The starting design is a 67-residue minibinder that rests its third and fourth helices against a chemotaxis protein from Rhodoblastus. All statements about binding here are inferred from predicted structures, and nothing was measured.

Target: MRKNILAAASGAILALSPMAFAHPADKYIAKAMLMTAAADVTFDSKHAFEEFNMGRGKFLTGMTGNIYVFCFNAADGKFVAQGNVNAKDLLGTDVRALKDPTGKAYGEEIYAAGQKEGVIGEVTYMFGKPTDPKPAHKTSYVTRVNADYACGVGYYD

Starting binder: MEKLIEIIEKEDDEEEALEKARSSGFSSDDSLKIFKYLFKSFKIAKNGKNKKITKTLIKQFEEEFKE

Predicted starting complex, target first:
């Protein structure tokens, strides 16, 4: 009586797949926004962090409004900027302590990626969105910005 | 057809750059939004390593989104 039926499941997936996929634009927006943020931090970090922390305007964007900047002190790992309204409690805390609901110690990976200048590291984890705090799959791009700071920008799929 | 790198290096005015990108096959709202970010990132990048990263991003974007 057990049905070996791959065909029915496949058909349903095909009907919905293109509409449900992550926006390919968002990964390019995230990377471009990271490079803009890096330049702003290098020019005037205090002003840059104030803009990132607003969680709106040019540093809150993406196809679904869920692309934002975060930054941390490269040495002690403490967040100095967090553009996600649902994650403001991370300000002043060490990124290395962060684990997602699956138990992944993604904060250690973010910290390590933030030690490399001229290279964009990629870290995947579950995290709440500005528009919906329930954890969703996030890909963050992270780089060392200068002697003092590292920054990241991610997108959700 | 004009390459996005050539447009970004040559144009200082964002609206002219956007118009040229549109004429070069980047006419969707999504692609123009991406180009706008890449244009800004390139123009403000002072660090040689960051400028190289941004150029690589422009080439990857052009390859994936060119119609």
């Amino acid at each position: 009586m057990r049905k070996n039926i791959l065909a029915a499941a496949s058909g349903a997936i095909l009907a919905l797949s293109p509409m449900a996929f992550a926006h390919p634009a968002d990964k390019y927006i995230a990377k471009a926004m990271l490079m803009t943020a890096a330049a702003d931090v290098t020019f005037d970090s205090k002003h840059a962090f104030e803009e990132f922390n607003m969680g709106r305007g040019k540093f809150l964007t993406g196809m679904t409004g869920n692309i934002y900047v975060f930054c941390f002190n490269a040495a002690d790992g403490k967040f100095v900027a967090q553009g996600n309204v649902n994650a403001k409690d991370l300000l002043g805390t060490d990124v290395r302590a962060l684990k997602d609901p699956t138990g992944k110690a993604y904060g250690e990976e973010i910290y390590a990626a933030g030690q490399k200048e001229g290279v964009i590291g990629e870290v995947t984890y579950m995290f709440g969105k500005p528009t919906d705090p329930k954890p969703a799959h996030k890909t963050s791009y992270v780089t060392r910005v200068n002697a003092d700071y590292a920054c990241g920008v991610g997108y959700y799929d | 057809m004009e390459k996005l790198i050539e447009i970004i290096e040559k144009e200082d005015d964002e609206e002219e750059a956007l118009e040229k990108a549109r004429s070069s096959g980047f006419s969707s709202d999504d692609s123009l939004k991406i180009f706008k970010y890449l244009f800004k990132s390139f123009k403000i990048a002072k660090n040689g390593k960051n400028k190289k990263i941004t150029k690589t991003l422009i080439k990857q974007f052009e390859e994936e989104f060119k119609e």

The binder's third helix runs along a target helix from Ala25 to Ala39, and reaches a target loop at Lys58 and Thr61. Its fourth helix covers target Tyr28, Lys31 and Met35 and meets another target loop at Gly118 and Ile120. Each candidate carries substitutions made in the incumbent, the best design so far, and is compared with it. From here on, residues belong to the binder unless marked as the target's.

Is binding lost with Lys49→Tyr? Yes, predicted binding declines. Lys49, in the fourth helix, lies against target Gly118, whereas the tyrosine candidate has no reliable placement. A rigid ring may suit this loop less than a flexible, charged chain, but there are no new contacts to judge by.

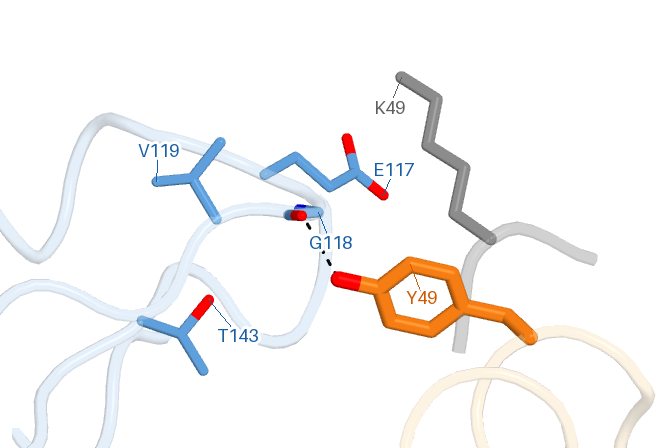
Lys49→Tyr near target Glu117, Gly118, Val119 and Thr143, with the old side chain gray, the new one orange and target residues blue. In every panel, a dashed line is a polar contact in that particular model; the discussion ignores those that don't recur across predictions.

Do Lys33→Glu, Ile44→Leu and Lys49→Glu together leave binding unchanged? No, predicted binding goes down. Glu33 gives up lysine's hydrogen bond to target Thr61 and only grazes target Ile29. Position 44 moves from target Ala39 to Thr36, and Glu49 scarcely reaches target Gly118. An acid may be unwelcome so near target Glu117, though the three effects cannot be separated.

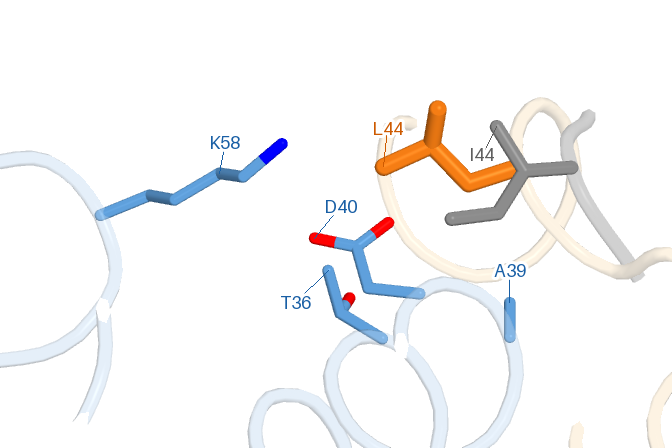
Ile44→Leu beside target Thr36, Ala39, Asp40 and Lys58.

Up, down or flat: how does Phe61→Ile affect binding? Sharply up, by prediction. Both side chains pack from the fourth helix onto target Tyr28. Elsewhere, Tyr37 gains packing against target Lys58 and Ile44 against target Phe43, while Gln60 leaves target Tyr28 and Phe65 leaves target Pro24. The smaller hydrophobic side chain may let both helices settle more comfortably. This candidate becomes the incumbent.

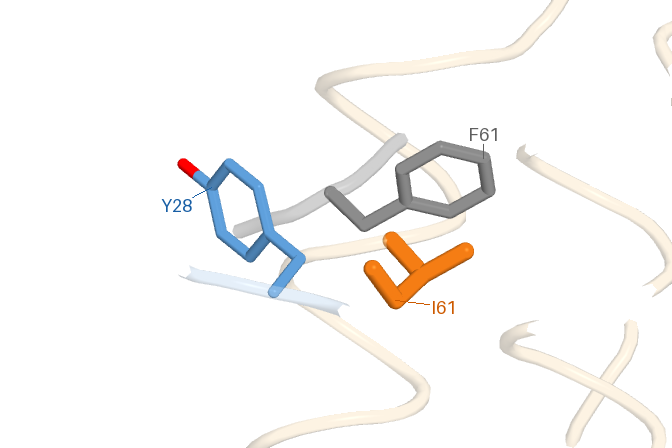
Phe61→Ile beside target Tyr28.

Does Ile53→Val retain, exceed or fall short of the incumbent's binding? It is predicted to fall short. Ile53 spans target Met35, Gly118, Val119 and Ile120. Valine, one carbon smaller, misses target Val119, and the contacts of Tyr37 with target Lys58 and Lys49 with target Gly118 also go. Isoleucine's shape seems to fill this hydrophobic patch better.

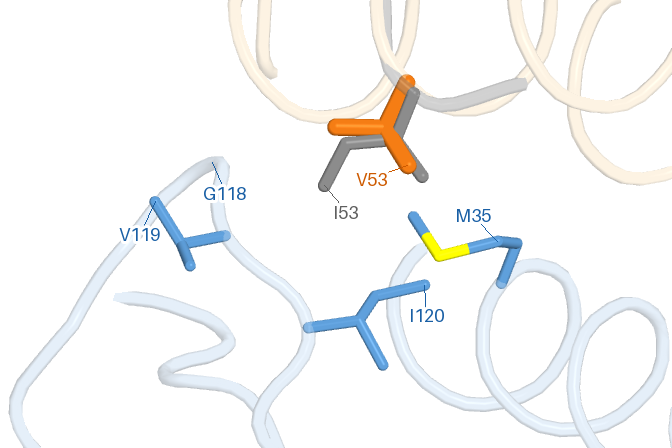
Ile53→Val among target Met35, Gly118, Val119 and Ile120.

Is binding lost with Leu38→Arg? Yes, the model shows a steep decline. Leu38, in the third helix, covers target Ala32, and with arginine no dependable complex emerges. That small nonpolar surface probably offers a long, charged side chain neither room nor a partner.

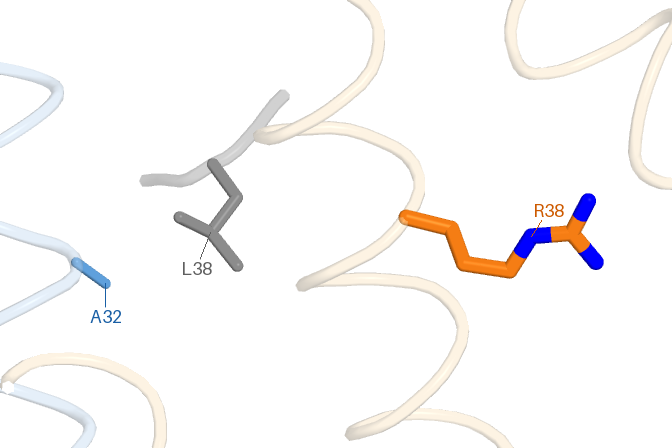
Leu38→Arg near target Ala32, with the candidate laid onto the earlier design's pose.

Does Phe65→Trp leave binding unchanged? No, computed binding goes far down. Tryptophan touches the same target residues, Ala25 and Tyr28. Ser41 gains packing on target Thr36, but Tyr37 lets go of target Lys58 and Ile44 of target Phe43. The larger ring may disturb how the helices sit, although the contacts hardly explain so large a drop.

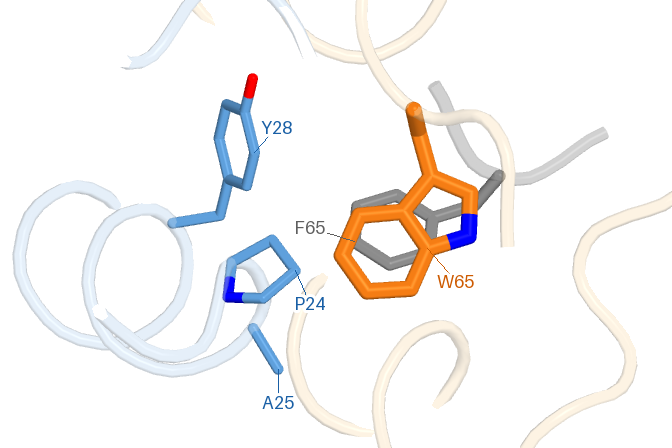
Phe65→Trp beside target Pro24, Ala25 and Tyr28.

Do Lys40→Gln, Asn47→Lys and Glu64→Leu send binding up, down or neither? Far down, in the prediction. Gln40 removes a positive charge near target Lys58 but makes little contact. In the loop between the helices, Lys47 loses asparagine's hydrogen bond to target Glu117 and just brushes target Phe43. Leu64 trades glutamate's hydrogen bond and packing with target Tyr28 for packing on target Lys31. The whole binder shifts, and no one substitution can be blamed from this result.

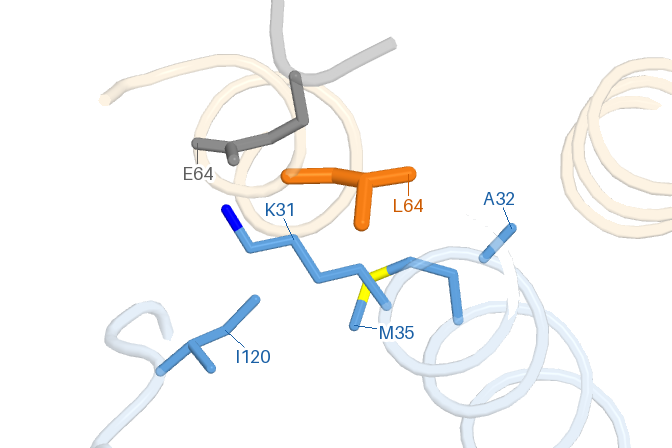
Glu64→Leu near target Lys31, Ala32, Met35 and Ile120, with the old binder laid onto the new pose.

Does Asn47→Lys alone retain, exceed or fall short of the incumbent's binding? It is expected to fall far short. The hydrogen bond to target Glu117 disappears, and lysine finds no lasting partner despite its opposite charge. The binder again moves, taking Asp30 off target Ala25 and Lys33 off target Ile29 and Thr61. In this sequence the cost may owe more to that movement than to the single lost bond.

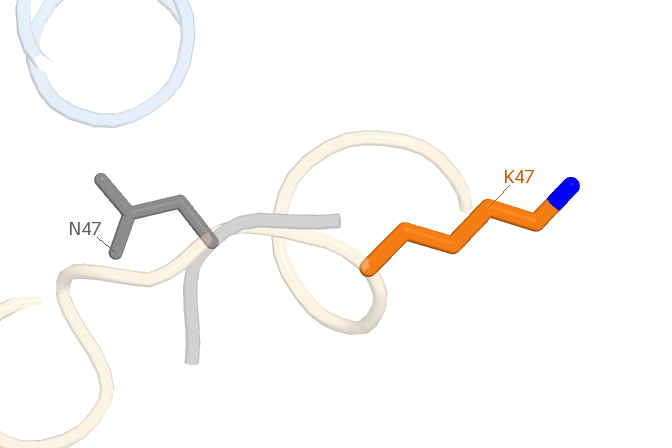
Asn47→Lys, with the old binder laid onto the new pose and no target residue near enough to draw.

Is binding lost with Leu38→Ile, Asn50→Glu and Phe65→Val? Yes, predicted binding declines heavily. The original residues cover target Ala32, Met35, and Ala25 with Tyr28, respectively. The candidate cannot be placed with confidence, so the cause stays open. Reshaping two hydrophobic contacts while putting a charge beside a methionine may be too much at once.

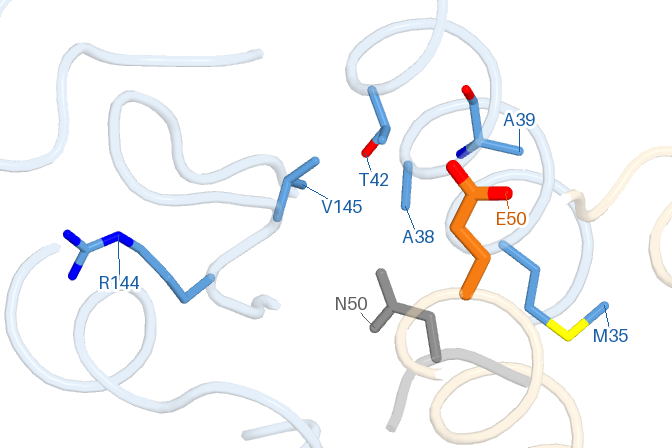
Asn50→Glu near target Met35, Ala38, Ala39, Thr42, Arg144 and Val145.

Does Lys49→His leave binding unchanged? No, modelled binding drops a long way. In the incumbent, Lys49 lies along both target Glu117 and Gly118. Histidine keeps only the glycine contact, and Ile44 loses target Phe43. Shorter and mostly uncharged, histidine is probably a poorer neighbor for the acidic side chain.

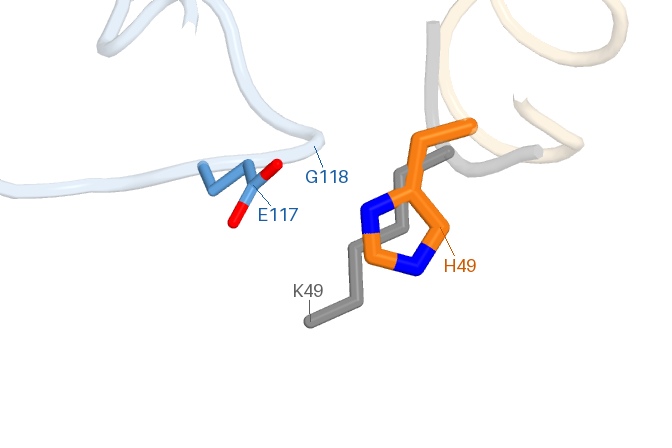
Lys49→His beside target Glu117 and Gly118.

Up, down or flat: what do Met1→Asn, Ser41→Ala and Asn47→Lys do to binding? Up, according to the prediction. Position 1 has no stable target contact before or after. Ala41 still packs on target Met35 but lacks serine's hydrogen bond to that residue's backbone. Lys47 again forfeits the bond to target Glu117, and Tyr37 loses packing on target Thr36.

Since Asn47→Lys does badly alone, its companions apparently offset or alter its effect. Alanine favors helices and suits a nonpolar neighbor, which makes it a plausible contributor, but it is never tested alone. All three substitutions pass into the new incumbent.

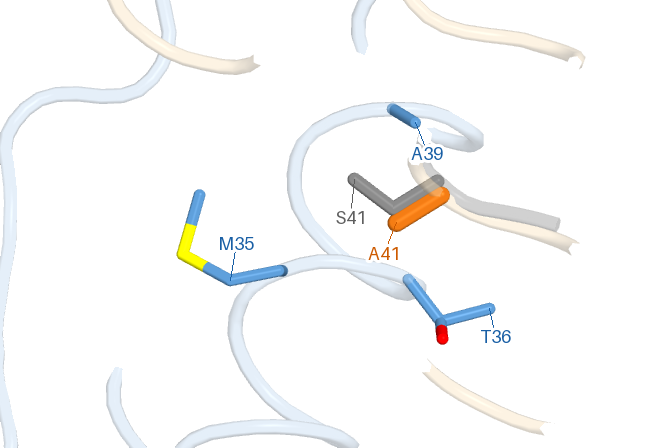
Ser41→Ala beside target Met35, Thr36 and Ala39.

With Lys33→Leu, Tyr37→Leu and Lys40→Glu, does the candidate retain, exceed or fall short of the incumbent's binding? It roughly retains it, as modelled. Leu33 stays on target Ile29 without the hydrogen bond to target Thr61. Leu37 keeps target Ala32 and Met33 and a backbone hydrogen bond to target Thr36, but loses tyrosine's reach to target Lys58 and Thr61. Glu40 only grazes target Thr36 and Lys58, ending the like-charge pairing with the latter. Either the loop contacts are dispensable or relief of repulsion makes up for them. The incumbent stays.

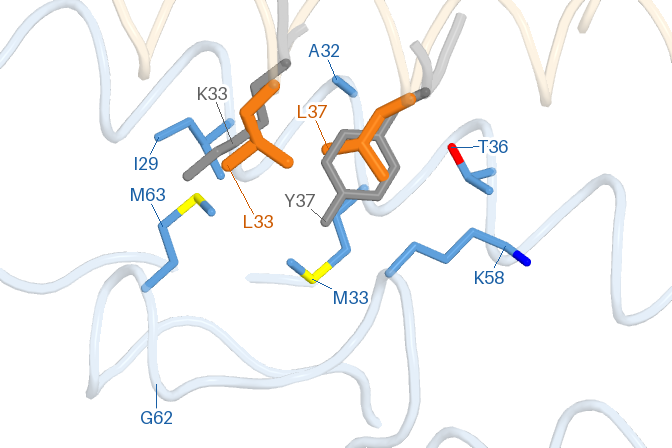
Tyr37→Leu and Lys33→Leu near target Ile29, Ala32, Met33, Thr36, Lys58 and Gly62.

Is binding lost with Thr56→Phe? Yes, computed binding declines. Thr56, in the fourth helix, has no regular target partner, while phenylalanine packs on target Gly118 and Ile120. The binder shifts, gaining contacts along the target helix but pulling Lys49 off target Glu117 and Gly118. The ring appears to win its place at the expense of the existing fit.

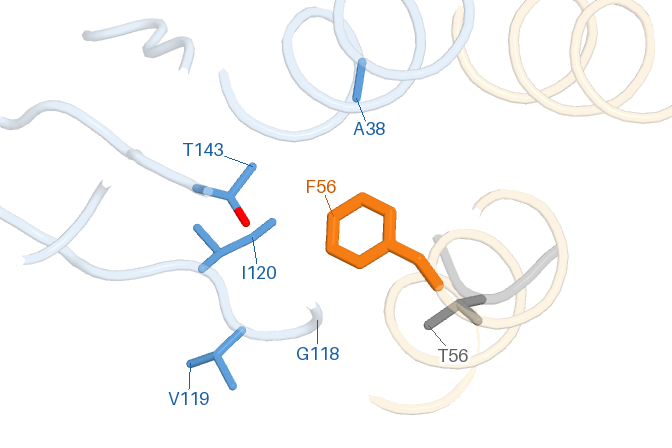
Thr56→Phe near target Gly118, Val119, Ile120 and Thr143, with the old binder laid onto the new pose.

Does Lys49→Gly leave binding unchanged? No, predicted binding falls steeply. Without a side chain, position 49 loses target Glu117 and Gly118 and barely meets target Ala39. The binder repositions, bringing Phe26 onto target Met19 and Phe21 and taking Lys33 off target Ile29 and Thr61. Glycine may also weaken the helix. Like the other replacements here, it lacks lysine's long, positive side chain.

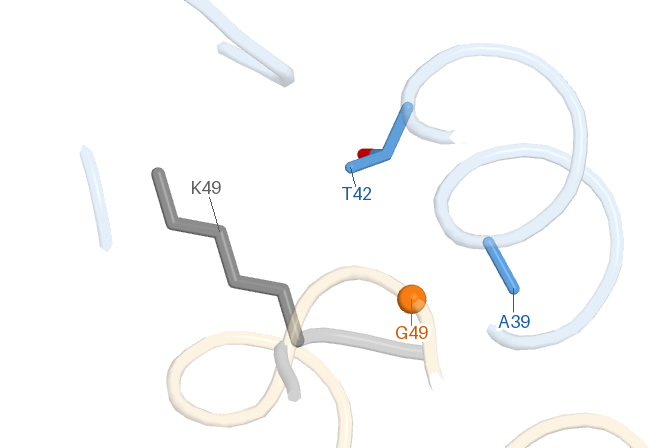
Lys49→Gly near target Ala39 and Thr42, with the old binder laid onto the new pose.

Up, down or flat: how does Phe42→Tyr affect binding? The prediction is up. Neither ring, in the third helix, makes steady contact with the target, though Ile53 picks up packing on target Val119. The added hydroxyl may act indirectly through the binder's own structure, but the contacts do not establish how. This candidate takes over as the incumbent.

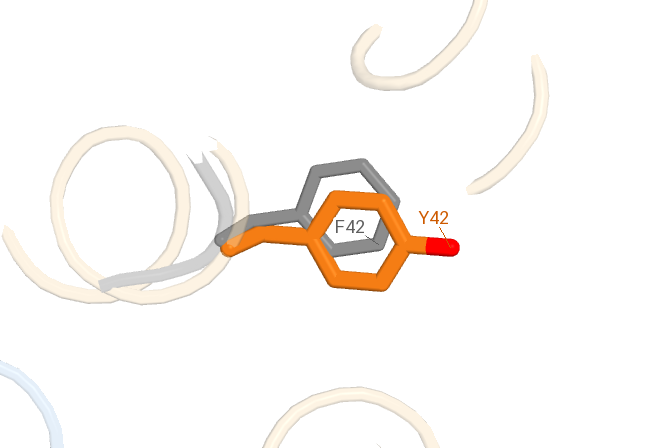
Phe42→Tyr, with no target residue near enough to draw.

With Tyr42 in place, does Thr56→Phe retain, exceed or fall short of the incumbent's binding? It is predicted to fall far short. The ring again reaches target Gly118 and Ile120, which threonine does not, and again the binder moves. Lys49 loses both its loop contacts, and Asn50 leaves target Met35. The repeat strengthens the inference that bulk here displaces more useful contacts.

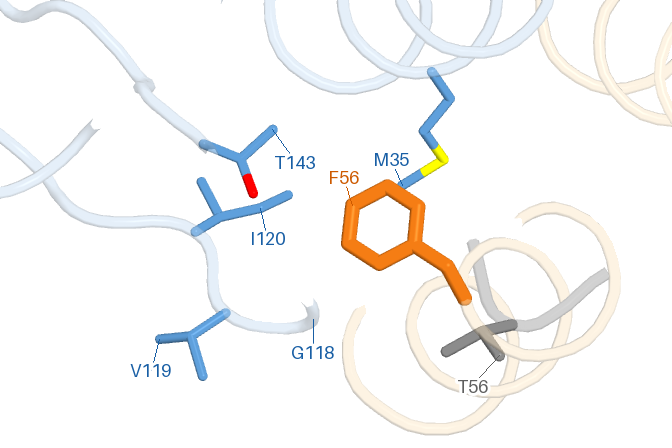
Thr56→Phe near target Met35, Gly118, Val119, Ile120 and Thr143, with the old binder laid onto the new pose.

Is binding lost with Ala41→Val, Asn50→Phe and Ile53→Leu? Yes, modelled binding declines sharply. Position 41 moves from target Met35 to Thr36. Phe50 keeps target Met35 and adds target Ala38 and Thr143, but cannot make asparagine's hydrogen bond to the backbone of target Val145. Leu53 merely skims target Gly118, where isoleucine fills the patch between helix and loop. Crowding around target Met35 is a plausible cause, though the three substitutions cannot be judged separately.

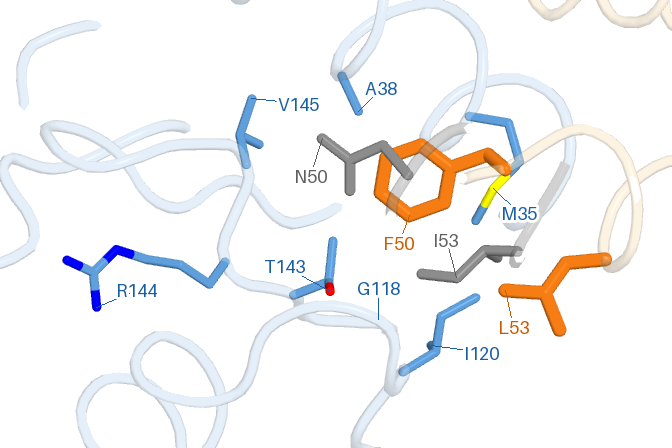
Asn50→Phe and Ile53→Leu near target Met35, Ala38, Gly118, Ile120, Thr143 and Val145.

The best design overall carries Met1→Asn, Ser41→Ala, Phe42→Tyr, Asn47→Lys and Phe61→Ile. It is predicted to bind far better than the start, with a confidently modelled interface.

Final binder: NEKLIEIIEKEDDEEEALEKARSSGFSSDDSLKIFKYLFKAYKIAKKGKNKKITKTLIKQIEEEFKE

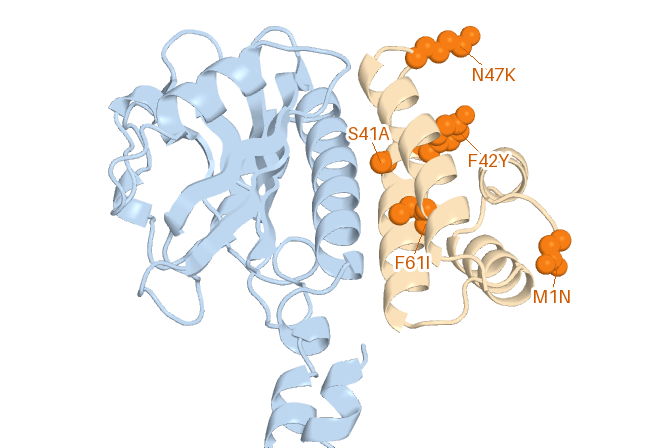
The final complex, with the target pale blue, the binder pale orange and side chains that differ from the start as orange spheres.

For this target, the predictions favor closely sized hydrophobic side chains along the target helix: Ile61 and Phe65 against target Tyr28, Leu38 over target Ala32, and Ile53 between target Met35 and the Gly118–Ile120 loop. Beside target Glu117 they favor the long, positive Lys49. Less certainly, they support a small residue at 41, Asn50 bonding to the backbone of target Val145, and Glu64 against target Tyr28. Tyr42 helps without touching the target, while positions 33, 37 and 40 tolerate one joint change and the effect of Lys47 depends on its companions.

The predictions argue against arginine at 38, any of the tested replacements at 49, a smaller side chain at 53, phenylalanine at 56 and tryptophan at 65. Throughout, they favor preserving how the two helices sit over adding bulk to gain a contact.